# Shaping a nanobody against a SprT-like protein

We begin with a 121-residue nanobody that lies along an exposed strand of its target, a SprT-like domain-containing protein from Terriglobia. Every structure and binding outcome here is computed rather than measured.

The target: MPDLRGAAVRVESAAGLRDRRGPVHAGAFLRERRIALDCTRAEFPRILVHEVAHFAWLRLGNAARRSYENVVSAELRRGTRGELGWSAEWRKIALAEGDEVRRTRRWREYCCESFCDTAAWMYSGLRQHEEFTLGTRGRRARREWFERNVGERALSI

The starting nanobody: QVQLVETGGGLVQPGGSLRLSCTASGFTFSSYTMHWVRQAPGKGLEWLSGIFYNGILLFYADSVKGRFTISRDNAKNTLYLQMNSLQPDDTAVYFCAKLRNRGYGIDMDYWGQGTQVTVSS

Predicted structure:
Amino acid sequence: MPDLRGAAVRVESAAGLRDRRGPVHAGAFLRERRIALDCTRAEFPRILVHEVAHFAWLRLGNAARRSYENVVSAELRRGTRGELGWSAEWRKIALAEGDEVRRTRRWREYCCESFCDTAAWMYSGLRQHEEFTLGTRGRRARREWFERNVGERALSI
Amino acid sequence: QVQLVETGGGLVQPGGSLRLSCTASGFTFSSYTMHWVRQAPGKGLEWLSGIFYNGILLFYADSVKGRFTISRDNAKNTLYLQMNSLQPDDTAVYFCAKLRNRGYGIDMDYWGQGTQVTVSS
């Protein structure tokens, strides 16, 4: 995992964590600088990195965010199936025609979750997970983006 | 040789406060996530709190969030636990630890001898 930089973030256990879609494993509360986790010990490394990545996504500059969006845009144009986590996968399935071009809320949320799930795949130490469904070509392109744009540098959160 | 030495325990009334310190030596303290755990009489180890190597992530168990505050001073190789609103259930031996397991199970790699905290009226 790259070194993290910024103000402290509290990570607290919680029970019965929910959003408007029902039970969830975690939430990131960016202005409070807090992460709430309701997940198993086996899922902890992946879920933690995913939530930390929300803070990192917010701190990226517009150029970096747009370059990541270009990676996933190219995947969509090629008809690439799969994702590196359920959060990105269901949002990808929910995209409608015109979402990418208009950069709708659905598109922006998908890109953010794709970044967060990809960071979890890159940095949680897990090599295999049932939610890792993206093929080798997509994984290589995303790894190259992270190596170029995150690499060994400190990641602001 | 890794050594962890806890201090700051004692007897306190319910509602009181204590600050524990843990002085580390024999390893690069600033490179490791550090933890506080406790053991109440006749019970197993309970993980309480953890703090990333540079202090940027602070972890709390549900039982202590809002009452306990973990911190560290890497220049002094010292880990701290500020404990407020103490109750009789907080009576235990408190240890700082450098845990082997990356998960939430406690596989002790290194720990100190502990410091006794007693909360009694």

Numbering runs sequentially along each chain, without an antibody scheme. The binder's CDR2 and the framework after it pair with the target strand, backbone to backbone: binder I56, L58 and Y60 hydrogen-bond along target V9, V11 and S13. Between them, binder L57 reaches target L4, V9 and V52, while binder F59 meets V11 and the helix residues F44 and L48.

At one end, binder Y53 hydrogen-bonds to target D3, and binder N54 to the backbone of L4. At the other, binder D62 and K65 hold target S13. From CDR3, Y104 leans on target F44. This design is our first lead, and each round builds on the current lead.

## Round 1: L58W

We try L58W, and predicted binding is greatly weakened relative to the current lead.

Binder L58 lies across target A8 and R10 while its backbone pairs with V9 and V11. With tryptophan there, the nanobody cannot be placed reliably. Such a large ring system may get in the way of strand pairing, though we have no trustworthy new contacts to confirm that. Leucine stays.

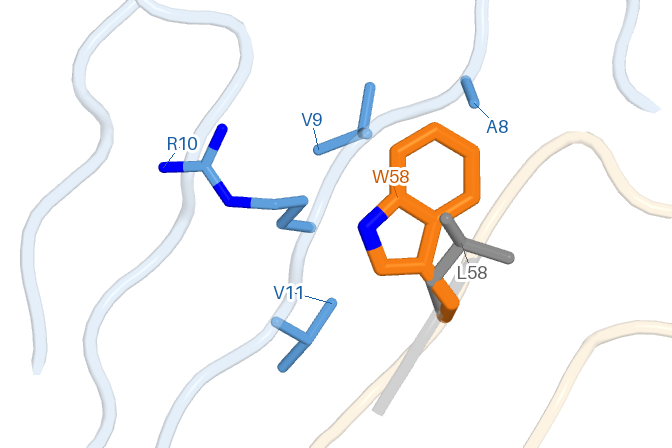
L58W laid onto the earlier pose, with the old side chain in gray, the new one in orange, and target A8, V9, R10 and V11 in blue. Each close-up shows one of several predicted models, with close polar atoms joined by dashes; the discussion ignores those that don't recur across predictions.

## Round 2: N101G+I106L

In the modelling, N101G+I106L appears to boost binding, and it becomes the current lead.

Both replacements are in CDR3. Position 101 has no lasting contact before or after, and 106 goes from none to grazing target R41. Elsewhere, binder Y104 gains target M1 and V49, while binder L57 loses V9. Glycine allows backbone shapes that other residues resist, so the loop may settle differently, but we cannot credit either replacement alone.

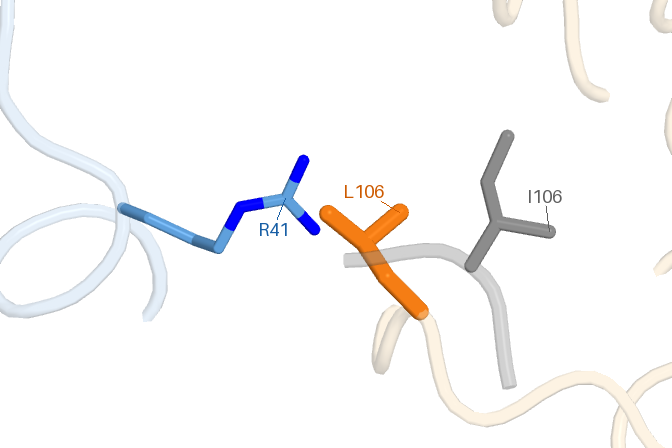
I106L near target R41, with the old binder laid onto the new pose.

## Round 3: L58F+Y104V

If we make L58F+Y104V, binding is predicted to be comparable, so we keep the current lead.

Binder Y104 spreads over target M1, F44, P45, L48 and V49 and hydrogen-bonds to the backbone of Y123. Valine keeps only L48. Meanwhile, binder F58 extends its side-chain contact from A8 to V9 and R10, binder L57 regains V9, and binder L106 engages R41 and F44. The gains and losses may simply cancel.

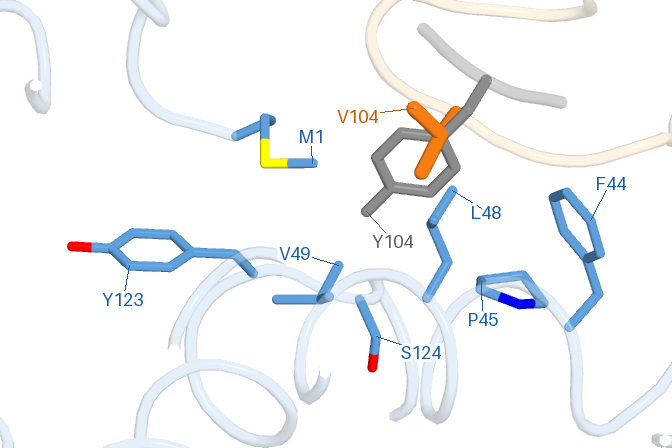
Y104V beside target M1, F44, P45, L48, V49 and Y123.

## Round 4: Y53I+L57F

After Y53I+L57F, predicted affinity is sharply reduced, and neither replacement is kept.

No dependable complex emerges, so we reason from the old contacts. Isoleucine lacks the hydroxyl that binder Y53 can offer target D3. Phenylalanine may fit poorly where binder L57 nestles against target L4 and V52. Either change, or both, could be responsible.

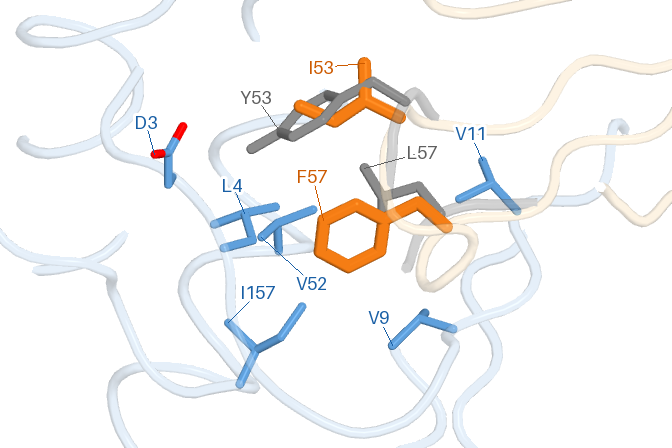
Y53I+L57F laid onto the earlier pose, near target D3, L4, V9 and V52.

## Round 5: F59T

For F59T, the computed call is far worse, and the current lead stands.

Binder F59 bridges the target's strand and helix, touching V11, F44 and L48. Threonine is short and partly polar, and with it the binder finds no convincing position. Since this replacement comes alone, we can infer that covering that hydrophobic patch matters.

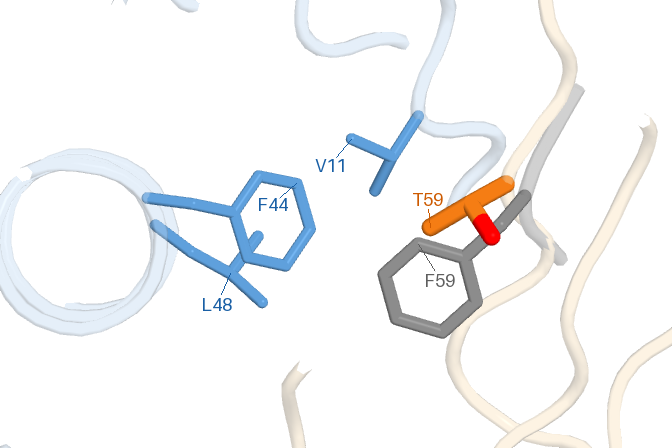
F59T facing target V11, F44 and L48.

## Round 6: I56V+Y104T

Against the target, the I56V+Y104T form is predicted to perform worse than the current lead, so we set it aside.

Both binder side chains shrink. V56 keeps target L4 and I157 and the backbone bond to V9, but loses R5 and G6. T104 gives up the tyrosine's whole patch and only brushes target R41. Less buried surface is a plausible cause, although we cannot divide the loss between the sites.

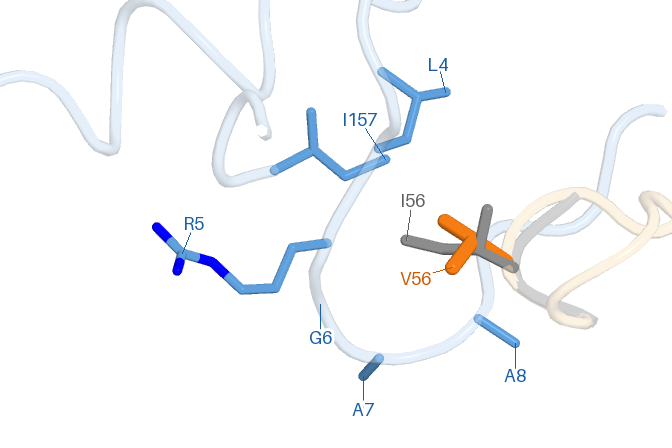
I56V among target L4, R5, G6 and I157.

## Round 7: F52M+F59V

With F52M+F59V, modelled binding is much weaker, and the current lead holds.

Binder F52, in CDR2, only skims target L4, whereas F59 sits against V11, F44 and L48. The variant has no reliable placement. Valine is hydrophobic but, like threonine, probably too short to span that patch. The methionine may contribute too.

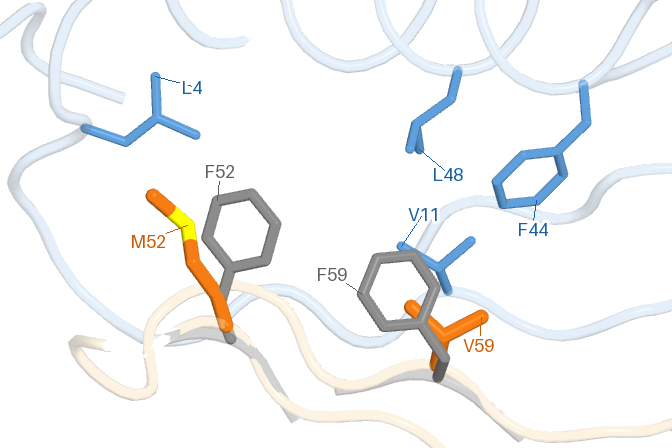
F52M+F59V with target L4, V11, F44 and L48.

## Round 8: N54D+Y104F

By the calculation, N54D+Y104F appears to compromise binding severely, and we carry neither forward.

Binder D54 keeps the hydrogen bond to the backbone of target L4, but puts a negative charge beside target D3. Nearby, binder Y53 loses its bond to D3 and binder I56 loses R5 and G6, although binder F52 gains M1. F104 retains most of the tyrosine's contacts, apart from V49 and the bond to Y123. Charge repulsion is a reasonable suspect, but this pair does not isolate it.

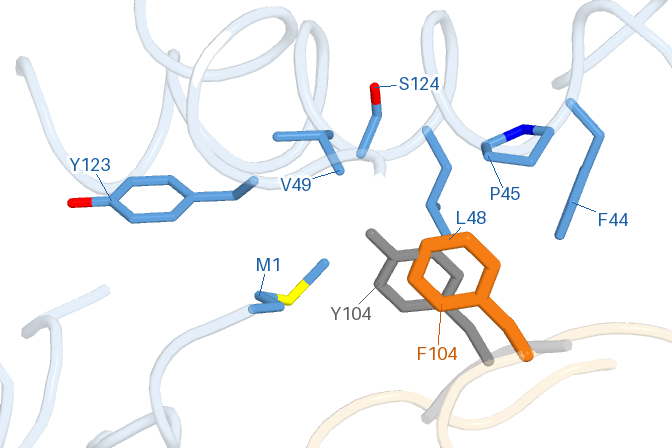
Y104F alongside target M1, F44, P45, L48, V49 and Y123.

## Round 9: L57F+L58Y

If L57F+L58Y is made, binding is expected to be far poorer, so both leucines remain.

These binder neighbors point to opposite faces of the paired strand, L57 toward target L4 and V52, and L58 toward A8. With rings at both, no credible arrangement appears. Crowding could explain it. L57F also featured in round 4, but each time with a second replacement.

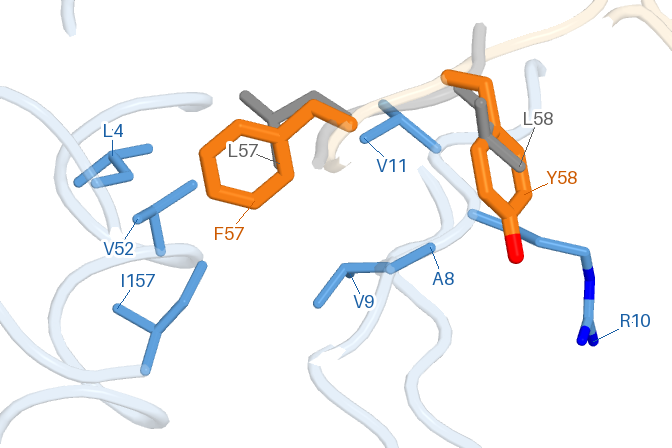
L57F+L58Y laid onto the earlier pose, with target L4, A8, V9, R10, V11 and V52.

## Round 10: I56L+F59Y

Following I56L+F59Y, computed affinity falls steeply, and the current lead is unchanged.

The contacts explain little here. Binder L56 trades target I157 for A7, Y59 touches the same residues as F59 did, and binder Y104 loses F44. A hydroxyl in a hydrophobic patch could be costly, as could the altered branching at 56.

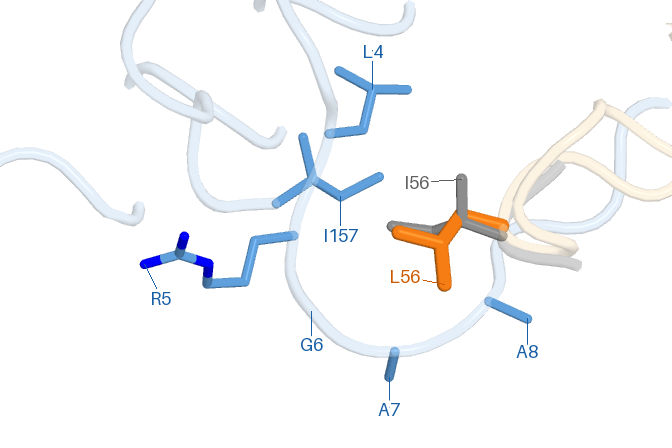
I56L near target L4, R5, G6, A7 and I157.

## Round 11: R102K

For R102K, the prediction is better binding, and we adopt it as the current lead.

This CDR3 replacement keeps the positive charge on a smaller head group. Neither arginine nor lysine holds a persistent contact with the target, and binder Y104 actually loses target V49. The contacts do not explain the gain.

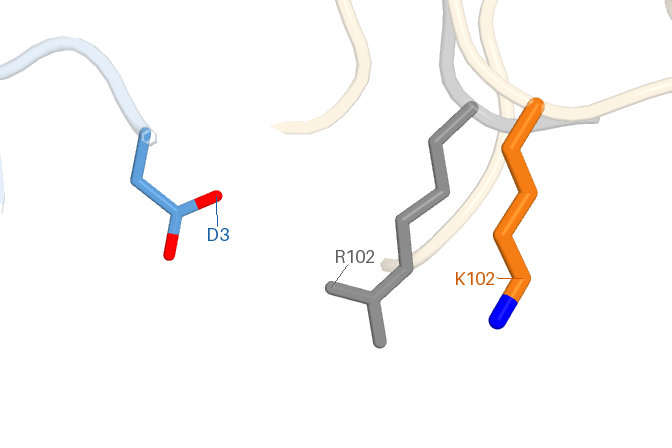
R102K shown with target D3.

## Round 12: L99G+Y104L

The L99G+Y104L form is predicted to bind better than the current lead, and takes its place.

Binder position 99, in CDR3, has no stable contact either way. L104 keeps target P45 while giving up M1, F44 and L48. Binder K102 now forms a salt bridge with target D3, and binder D62 rests against S13 instead of hydrogen-bonding to it. Perhaps a more flexible loop lets lysine reach the acid, but the replacements come together, so their shares are unknown.

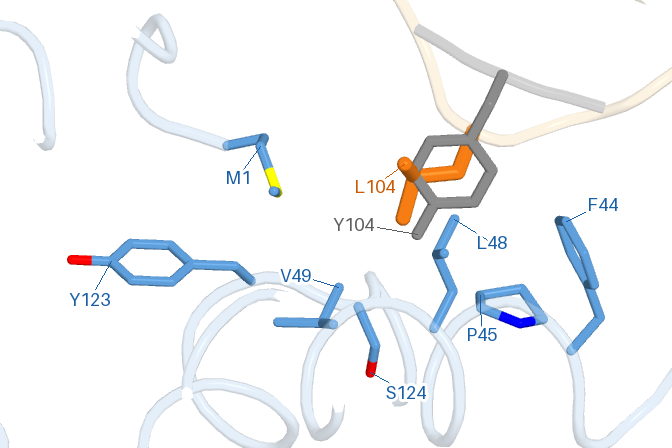
Y104L with target M1, F44, P45 and L48.

## Round 13: L58F

We try L58F alone, and predicted binding is greatly weakened, so leucine stays.

Binder F58 keeps its backbone bonds and adds target V9 to its contacts with A8 and R10. Farther along, however, binder Y60 loses target E12 and its backbone bond to S13, and binder D62 loses S13 too. The ring may loosen that end of the pairing. Round 3 included this replacement with no net cost, so its effect may depend on the accompanying CDR3, or may have been offset there.

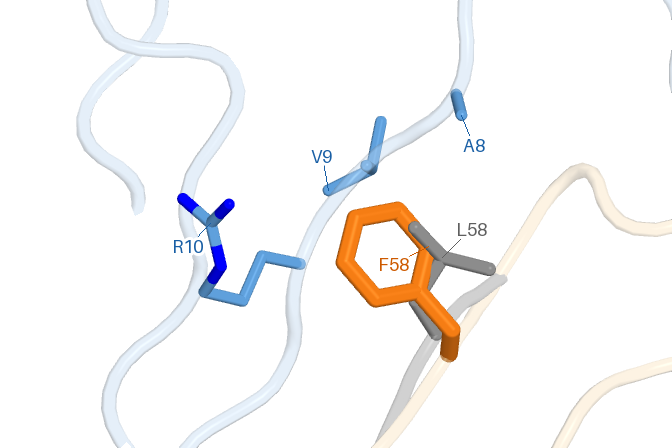
L58F over target A8, V9 and R10.

## Round 14: I56H

In the model, I56H appears to compromise binding heavily, and we keep the current lead.

Binder H56 retains target L4, R5, G6 and the backbone bond to V9, and even adds a hydrogen bond to the backbone of G6. But it loses target I157, and the salt bridge from binder K102 to D3 disappears. New contacts from binder F52 and D62 evidently do not compensate. A polar ring seems a poor substitute for isoleucine's hydrophobic fit.

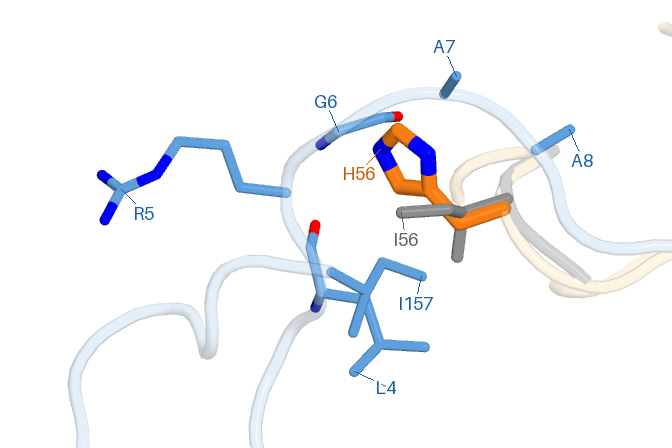
I56H beside target L4, R5, G6 and I157.

## Round 15: L57I+L104F

If we make L57I+L104F, binding is predicted to be poorer, and neither is kept.

Binder I57 still touches target L4 but no longer reaches V52. Binder F104 leaves P45 for M1, L48 and V49. Branching closer to the backbone may shorten the reach at 57, or the ring may shift CDR3 unfavorably.

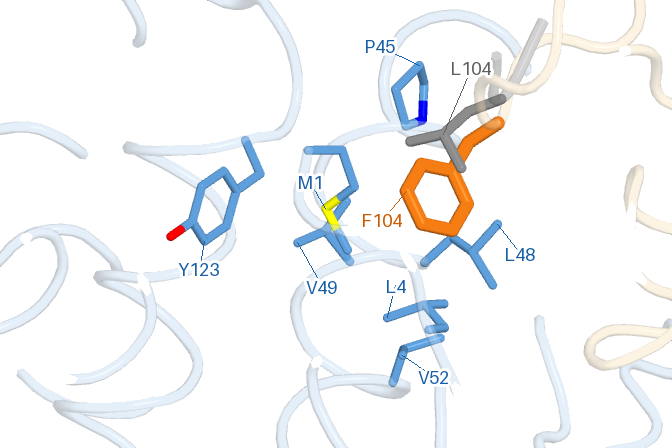
L104F among target M1, P45, L48 and V49.

## The final design and what the target wants

The best design comes from round 12. It carries L99G+N101G+R102K+Y104L+I106L, has a confidently modelled interface, and is predicted to bind far better than the start.

Its sequence: QVQLVETGGGLVQPGGSLRLSCTASGFTFSSYTMHWVRQAPGKGLEWLSGIFYNGILLFYADSVKGRFTISRDNAKNTLYLQMNSLQPDDTAVYFCAKGRGKGLGLDMDYWGQGTQVTVSS

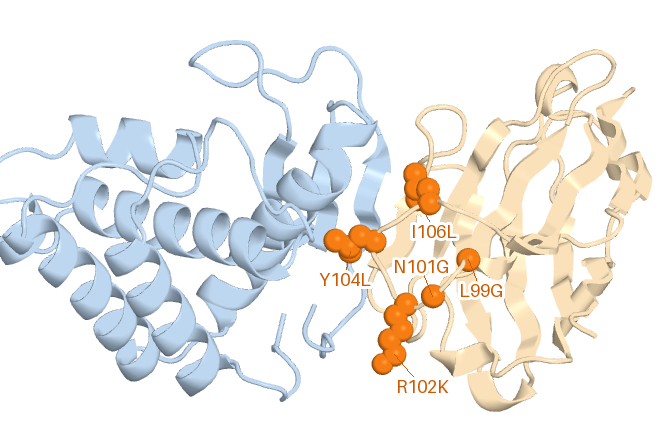
The final complex, with the target in pale blue, the binder in pale orange, and side chains that differ from the start as orange spheres.

The predictions favor a binder that pairs its backbone with target V9, V11 and S13 through positions 56, 58 and 60. Along that strand, shape seems to matter as much as hydrophobicity. They favor isoleucine at 56 against target L4 and I157, leucine at 57 reaching V52, leucine at 58 over A8 and R10, and phenylalanine at 59 covering V11, F44 and L48. Binder Y60, D62 and K65 secure the end by target E12 and S13.

Around target D3, the favored design offers neutral hydrogen-bond donors at binder 53 and 54 and lysine at 102. All the retained replacements lie in CDR3, where glycines at 99 and 101 and leucines at 104 and 106 are favored in combination.

The predictions argue against small residues at binder 59, histidine at 56 and, in most settings tried, aromatic rings at 58. On the weaker evidence of paired replacements, they also discourage phenylalanine at 57 and an acid near target D3. Overall, they favor preserving the fit of the CDR2 strand and seeking gains in CDR3.